Designing an antibody Fv against pseudoazurin

This site on pseudoazurin poses a problem of mixed chemistry. Its loops expose methionines, prolines and leucines, while basic and acidic side chains lie close by. A binder has to cover the nonpolar surface and also provide partners for the charges it takes out of water.

Target sequence: MKTWLVAAWLCCSAGMATAAEHTVQMLNSGPEGSMVFSPQYLTVAVGDTVRFKAVNSGHYVRSLALPDGVEPWLSEEDQDYSVRIDQPGVYFYMCPPHLMMAMVGIIQAGAPVNLAQVREVAADKRGRILMNGPRFDALLGRLR

Starting heavy (HC) and light (LC) variable domains: VH: EVQLVQSGPELKKPGASVKVSCKASGYSFAEFVINWVRQAPGQGLEWMGWILVGIGLPTYADDFKGRFVFSLDTSVSTAYLQISSLKAEDTAVYYCEREDDPSNWGQGTLVTVSS VL: DIQVTQSPSSLSASVGDRVTITCITSTDRLDDLNWYQQKPGKVPKLLISGDLFLLPGVPSRFSGSGSGTDFTLTISSLQPEDVATYYCLQYHGFIMTFGQGTKVEIK

Predicted complex (target, then binder):
Amino acid sequence: MKTWLVAAWLCCSAGMATAAEHTVQMLNSGPEGSMVFSPQYLTVAVGDTVRFKAVNSGHYVRSLALPDGVEPWLSEEDQDYSVRIDQPGVYFYMCPPHLMMAMVGIIQAGAPVNLAQVREVAADKRGRILMNGPRFDALLGRLR
Amino acid sequence: EVQLVQSGPELKKPGASVKVSCKASGYSFAEFVINWVRQAPGQGLEWMGWILVGIGLPTYADDFKGRFVFSLDTSVSTAYLQISSLKAEDTAVYYCEREDDPSNWGQGTLVTVSS
Amino acid sequence: DIQVTQSPSSLSASVGDRVTITCITSTDRLDDLNWYQQKPGKVPKLLISGDLFLLPGVPSRFSGSGSGTDFTLTISSLQPEDVATYYCLQYHGFIMTFGQGTKVEIK
Repeated sequence: MKTWLVAAWLCCSAGMATAAEHTVQMLNSGPEGSMVFSPQYLTVAVGDTVRFKAVNSGHYVRSLALPDGVEPWLSEEDQDYSVRIDQPGVYFYMCPPHLMMAMVGIIQAGAPVNLAQVREVAADKRGRILMNGPRFDALLGRLR
Repeated sequence: EVQLVQSGPELKKPGASVKVSCKASGYSFAEFVINWVRQAPGQGLEWMGWILVGIGLPTYADDFKGRFVFSLDTSVSTAYLQISSLKAEDTAVYYCEREDDPSNWGQGTLVTVSS
Repeated sequence: DIQVTQSPSSLSASVGDRVTITCITSTDRLDDLNWYQQKPGKVPKLLISGDLFLLPGVPSRFSGSGSGTDFTLTISSLQPEDVATYYCLQYHGFIMTFGQGTKVEIK
């Protein structure tokens, strides 16, 4: 009796995994090039937090496509911004003033349940890319 | 704080030229697009075009190809709109604008063309 | 040849009324459609970015909807401070086109 109840408590406690925090830097110049979220493609677990760090001035985060049930993202320019990733899927986002320079990013949590939606939105936004087009194409080409 | 401060009002005769300035502060000027927007008295807004500051690449709306020239002086974080061969129909308020969420507009520059 | 037709050109409504402004675009391949408010004697102010995002500080009575070629700005309960001219702005690639504007007045 007592040993089974202690084991049940330990199993419940062990089921509470610590969520990880990830950082995405908003940069004028980074390893991926100019006007970039770094890393551009981030794989996370459902329940993790992503912190966008305003390293250089003039950047903010706006969502382009999110899994169903996720509220739209809009951060304030030059402010750090944190989001918790509560749903599986693909989180596609941009820095609005730098969309034409391909300042976009991908966060993937689990199965890519909204892949078709993300590809449709990306195809639509491709017409607004003036600089760094190959980078945009390579980023979206990583989606499977 | 992002600010766009434009030059003061201009009174010109037909056939003259004018150069409107738009001085930017509070952000990295070379990293953004500057739009130019016209509003004739009592009329709506008209997008004239934009300039990609980092490479100095202008794009003009069809009605503004010709007499309208966008230029820059990055050493003083300033964008310029030059209008040559002024006509009475060029009488308007001219805005510079940095596209973002929220947008940042200059206060506007009234150019009046009359004989 | 991109055209944006905004309707009505003007309207007059009572405080508390629901107001609807429509933009019809000549092409259905929009990147974004923005809504601007310009109060008399003031510079334009962005209200809704990309037809979805209500900007910070914009009252919740403002909303945007639509897709394809048919877009709507709604003021659910008109207030005296909403007297302004409203403009939509369509993006199509690198070209931007304003609607003609809708002047909103209180009767």

All structures and outcomes here are computed, and none comes from a binding measurement. Numbering runs sequentially along each chain, and residues without an HC or LC label belong to the target. Each mutant is built on and compared with the current lead, initially the starting design.

1. In silico, the LC D31Y mutant's affinity improves over the starting design. In CDR-L1, the aspartate lies against R128 but also near the negatively charged D124. The tyrosine only grazes D124, so the benefit probably comes from relieving repulsion more than from new packing. This mutant becomes the current lead.

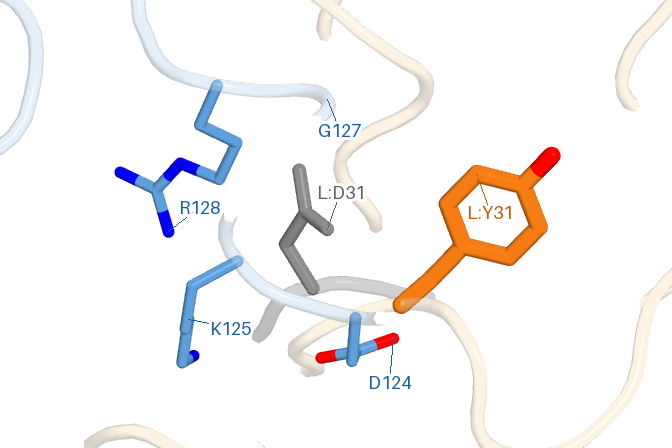
LC D31Y near D124, K125, G127 and R128, with the old side chain gray, the new one orange and target residues blue. Each close-up shows one of several predicted models, with close polar atoms joined by dashes; the text follows the consensus of the predictions, so the two can differ.

2. Mutant LC F53Y, modeled against the target, shows a loss in predicted affinity. Either ring at this CDR-L2 position rests on R62 and P72. The tyrosine adds a hydrogen bond to S63, and contacts appear elsewhere, including a salt bridge from LC R29 to D124. These gains do not explain the loss, though stripping water from the hydroxyl may cost more than its bond repays. The phenylalanine stays.

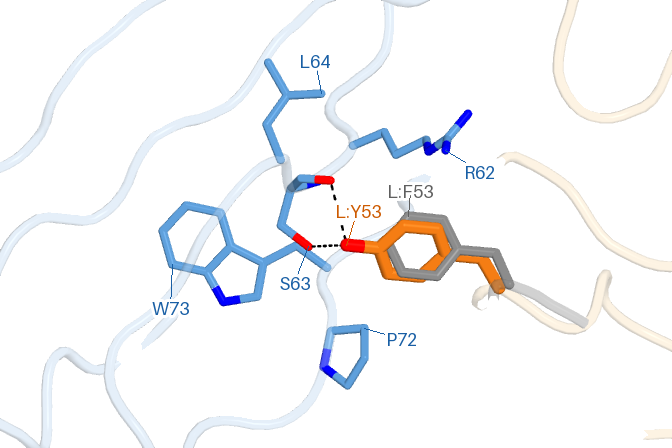
LC F53Y with target R62, S63, L64, P72 and W73.

3. When LC F94L is modeled, the complex is stabilized. The CDR-L3 phenylalanine contacts M100, R128, I129 and L130, and leucine keeps all but I129. A smaller, branched side chain may fit this largely nonpolar patch more comfortably than a rigid ring. The change is carried forward.

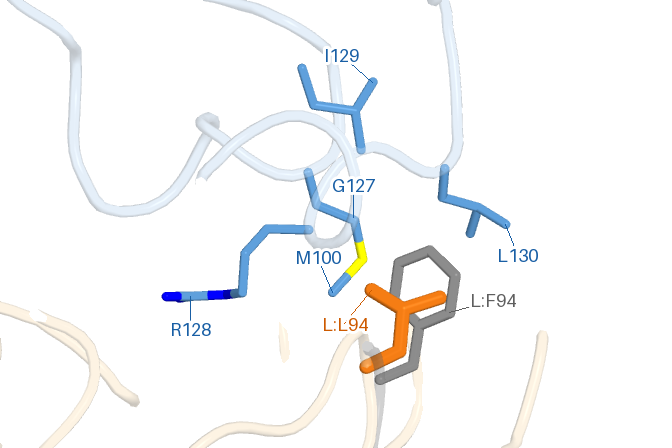
LC F94L with target M100, G127, R128, I129 and L130.

4. For HC R98N/D100N, predicted binding moves sharply downward. In CDR-H3 of the current lead, HC R98 forms a salt bridge with E77, while HC D100 lies against Y60, close to that same acid. The two amides remove an attraction and a repulsion together. The mutant cannot be placed reliably on the target, so its contacts are unknown and neither change can be singled out. Both are dropped.

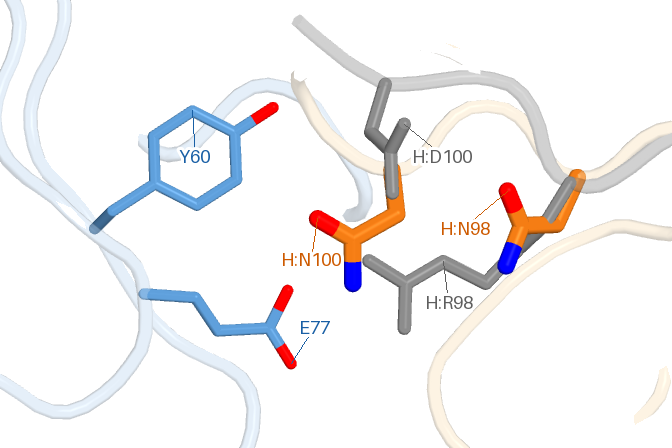
HC R98N/D100N laid onto the earlier design's pose, with target Y60 and E77.

5. The computed affinity of HC E31D with LC R29K improves over the current lead. In CDR-H1, the shorter acid keeps the contact with M35 and the backbone hydrogen bond to H98, and adds a hydrogen bond to N28. In CDR-L1, lysine only brushes D124, as arginine does. Nearby, LC Y31 gains a backbone hydrogen bond to K125, and LC L30 loses contact with D124. The new bonds plausibly help, but neither change is tested alone. Both enter the current lead.

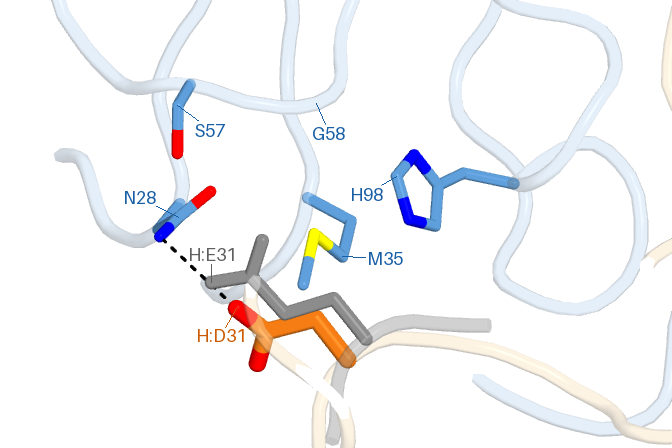
HC E31D with target N28, M35, S57, G58 and H98.

6. The mutant HC F32W/LC D51Y shows a large loss in predicted affinity. The CDR-H1 tryptophan covers G58, P97 and H98, just as phenylalanine does. In CDR-L2, the aspartate's salt bridge to R62 gives way to a tyrosine with no lasting target contact. HC L52 and HC I55 gain nonpolar contacts, while LC Y31 loses its bond to K125. The missing salt bridge is a likely cost, although the larger ring may contribute. Neither change is kept.

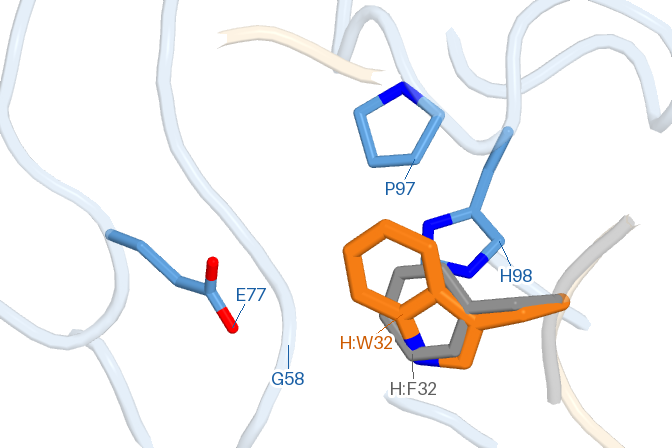
HC F32W with target G58, E77, P97 and H98.

7. When HC F32W/E99D is modeled, the complex is strongly destabilized. Tryptophan retains the phenylalanine's contacts and also reaches E77. The CDR-H3 glutamate skims P97 and R128, whereas aspartate skims only P97, and the bond from LC Y31 to K125 disappears again. Both tryptophan mutants fare badly, which suggests that the ring is too large, but each carries a second change. The current lead stands.

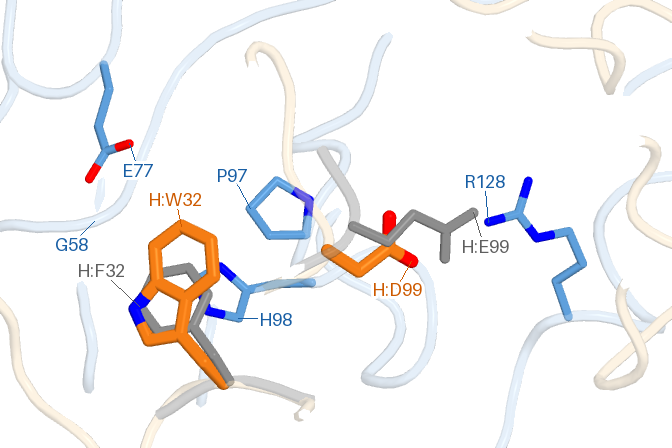
HC F32W/E99D with target G58, E77, P97, H98 and R128.

8. With LC D32W/P56I, the direction of predicted binding is steeply downward. LC D32 in CDR-L1 forms salt bridges with K125 and R128, and LC P56 in CDR-L2 rests on L74. The mutant yields no trustworthy binding geometry. Replacing a well-paired acid with a bulky neutral ring is the likelier cause, though losing the proline could also alter its loop. Both changes are discarded.

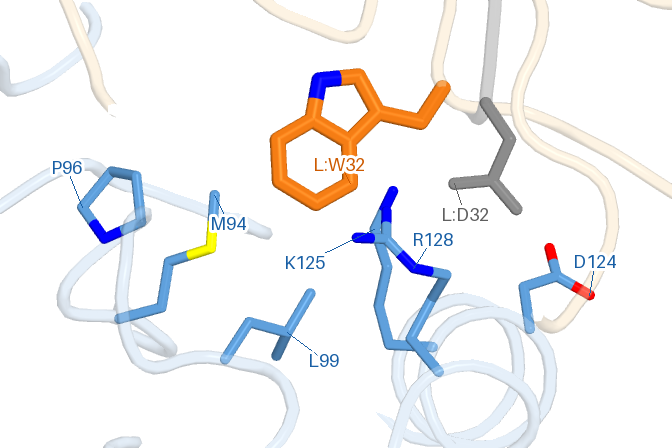
LC D32W with target M94, P96, L99, D124, K125 and R128.

9. In silico, the LC Y91F mutant's affinity declines relative to the current lead. Both rings at this CDR-L3 position lie against R128, so the contacts do not explain the difference. The hydroxyl may suit the polar surroundings or help support the loop. Tyrosine is retained.

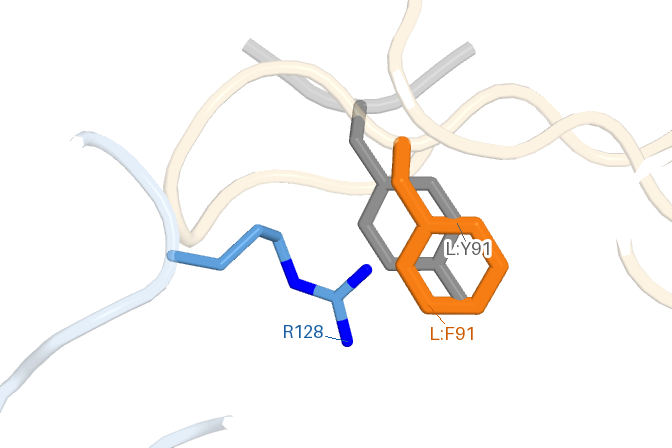
LC Y91F beside target R128.

10. Mutant LC Y91N shows a large loss in predicted affinity. The small amide replaces the ring that meets R128, and the modeled complex is too uncertain to assign new contacts. Aromatic rings offer arginine a broad surface, which asparagine probably cannot supply. The change is dropped.

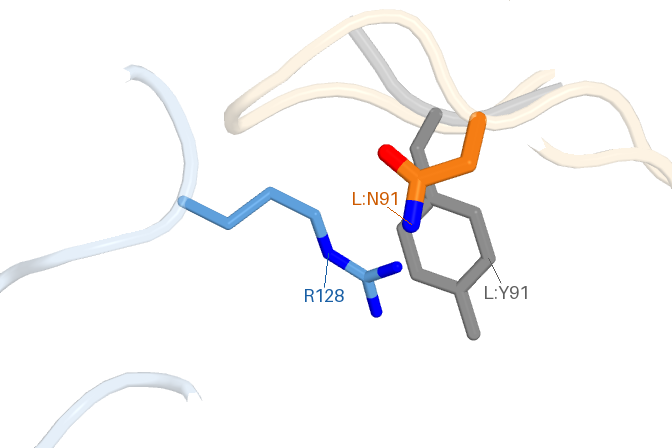
LC Y91N beside target R128.

11. Modeling LC L94Y greatly destabilizes the predicted complex. Leucine touches M100, R128 and L130, but tyrosine keeps only L130, and LC Y31 loses its bond to K125. Since phenylalanine also does less well than leucine here, this patch appears to prefer a compact aliphatic group. Leucine stays.

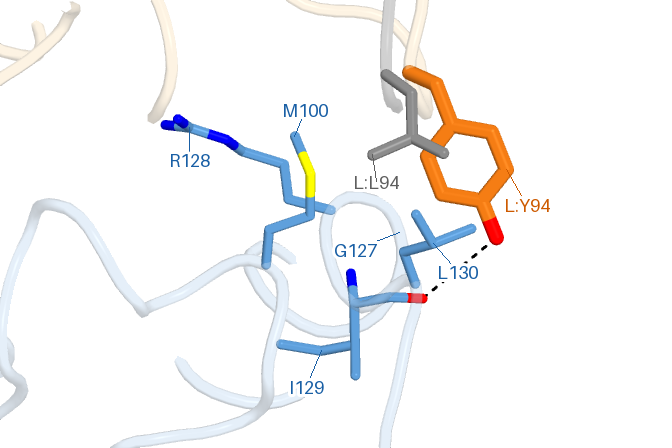
LC L94Y with target M100, G127, R128, I129 and L130.

12. For HC E99D/LC L94Q, predicted binding moves downward. The aspartate settles against P97 but loses the glutamate's faint contact with R128. Glutamine keeps L130 and bonds to the G127 backbone, giving up M100 and R128. Contacts shift across CDR-H3, easing the proximity of HC D100 to E77, and LC Y31 leaves V121. Lost nonpolar packing may outweigh these gains, but the two changes cannot be separated. Neither is adopted.

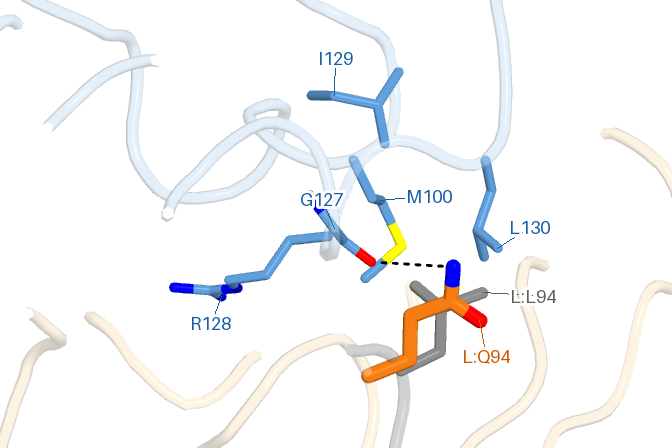
LC L94Q with target M100, G127, R128, I129 and L130.

13. The computed affinity of LC G93L falls below that of the current lead. Like glycine, leucine at this CDR-L3 position makes only glancing contact with G127 and R128. The added bulk finds no new partner, and the contacts leave the decline unexplained. The loop may benefit from the backbone freedom of glycine, which is retained.

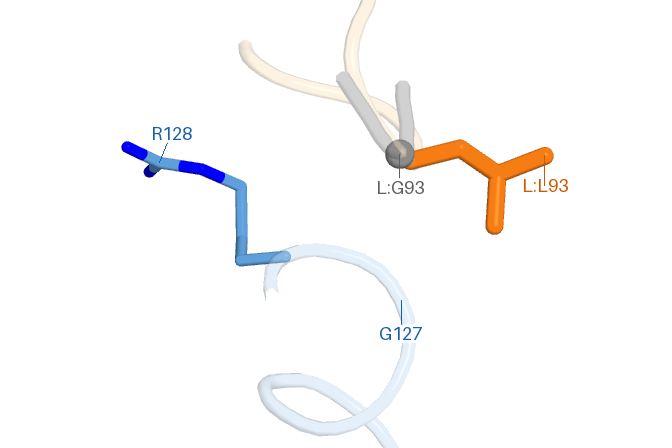
LC G93L with target G127 and R128.

14. Mutant LC Y91E gives a large loss in predicted affinity. Glutamate replaces the ring's packing with a salt bridge to R128, but LC D32 loses its own bridge to that arginine. The hydrogen bonds from HC D31 to N28 and LC Y31 to K125 also vanish, although HC W50 and HC L52 gain contacts. The new acid seems to compete for a charge that already has a partner. It is not kept.

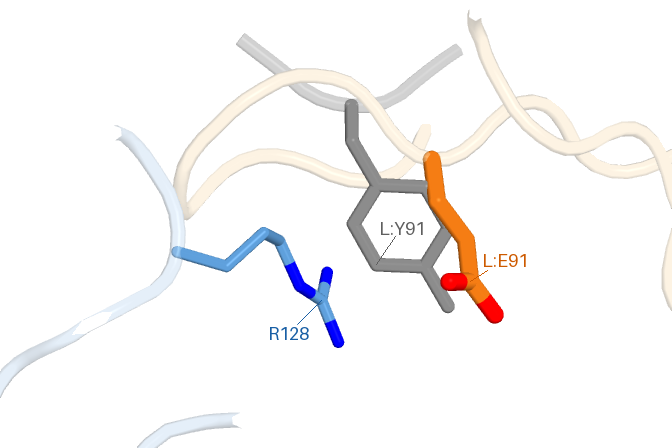
LC Y91E beside target R128.

15. When HC R98L is modeled, the complex is strongly destabilized. The salt bridge to E77 is lost, leucine finds no consistent partner, and a new contact between HC L57 and L130 does not compensate. This single change isolates the arginine's importance. Its charge probably both attracts E77 and offsets the nearby HC D100, and it remains in the current lead.

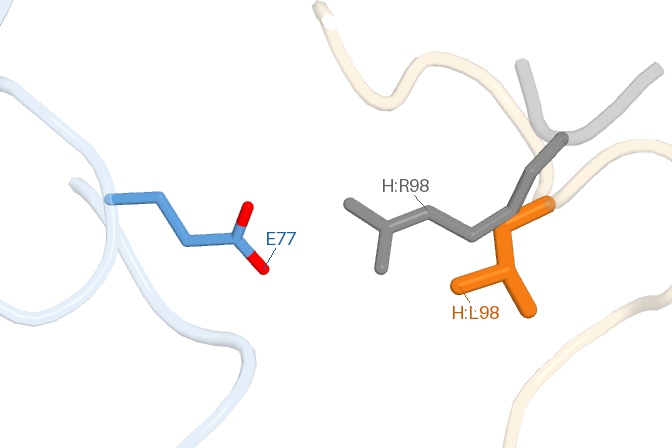
HC R98L beside target E77.

16. With LC Y91Q, predicted binding turns sharply downward. Glutamine still lies against R128, but the hydrogen bonds to N28 and K125 are lost, as is the contact between LC L94 and M100. Touching the arginine is apparently not enough, and the ring may also help position the wider interface. Tyrosine stays.

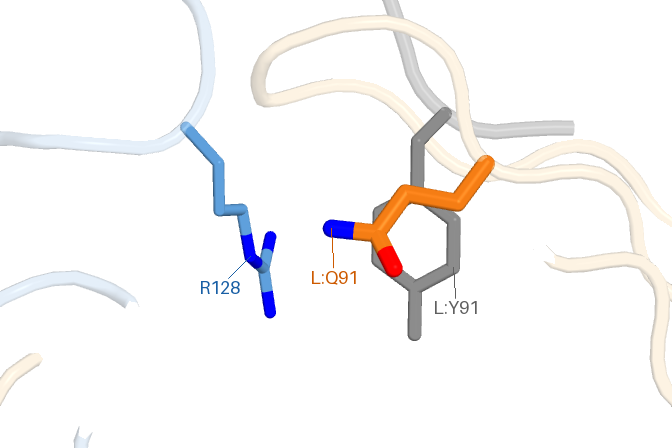
LC Y91Q beside target R128.

The best design overall is mutant 5, which carries HC E31D and LC R29K/D31Y/F94L. Its predicted binding is far better than that of the starting design, and its interface is modeled with moderate confidence.

Final sequences: VH: EVQLVQSGPELKKPGASVKVSCKASGYSFADFVINWVRQAPGQGLEWMGWILVGIGLPTYADDFKGRFVFSLDTSVSTAYLQISSLKAEDTAVYYCEREDDPSNWGQGTLVTVSS VL: DIQVTQSPSSLSASVGDRVTITCITSTDKLYDLNWYQQKPGKVPKLLISGDLFLLPGVPSRFSGSGSGTDFTLTISSLQPEDVATYYCLQYHGLIMTFGQGTKVEIK

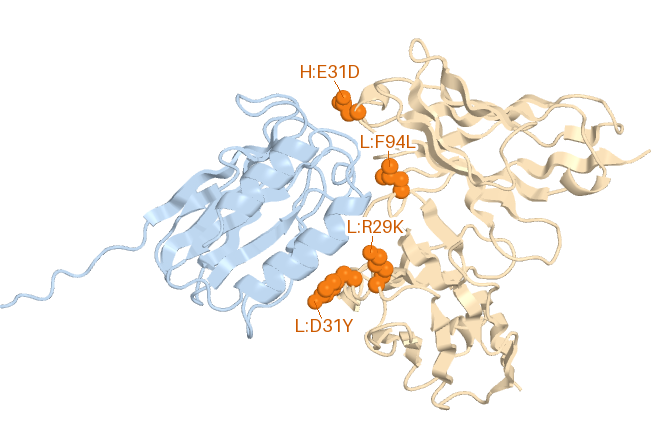
The final complex, with the target pale blue, the binder pale orange and side chains that differ from the start as orange spheres.

Against this target, the predictions favor matched charges: HC R98 opposite E77, LC D32 opposite K125 and R128, and HC D101 and LC D51 opposite R62. Of these, only HC R98 is tested alone. Near D124, they prefer the neutral LC Y31 to an acid. The short acid HC D31 bonds to N28, though its benefit cannot be separated from that of LC K29.

For packing, the predictions favor tyrosine at LC 91 against R128, leucine at LC 94 against M100 and L130, and phenylalanine at LC 53 against R62 and P72. They also favor glycine at LC 93 and, less certainly, phenylalanine at HC 32 against P97 and H98. They argue against breaking established salt bridges, adding bulk at LC 93 or LC 94, and trading a well-seated ring or leucine for a new polar contact.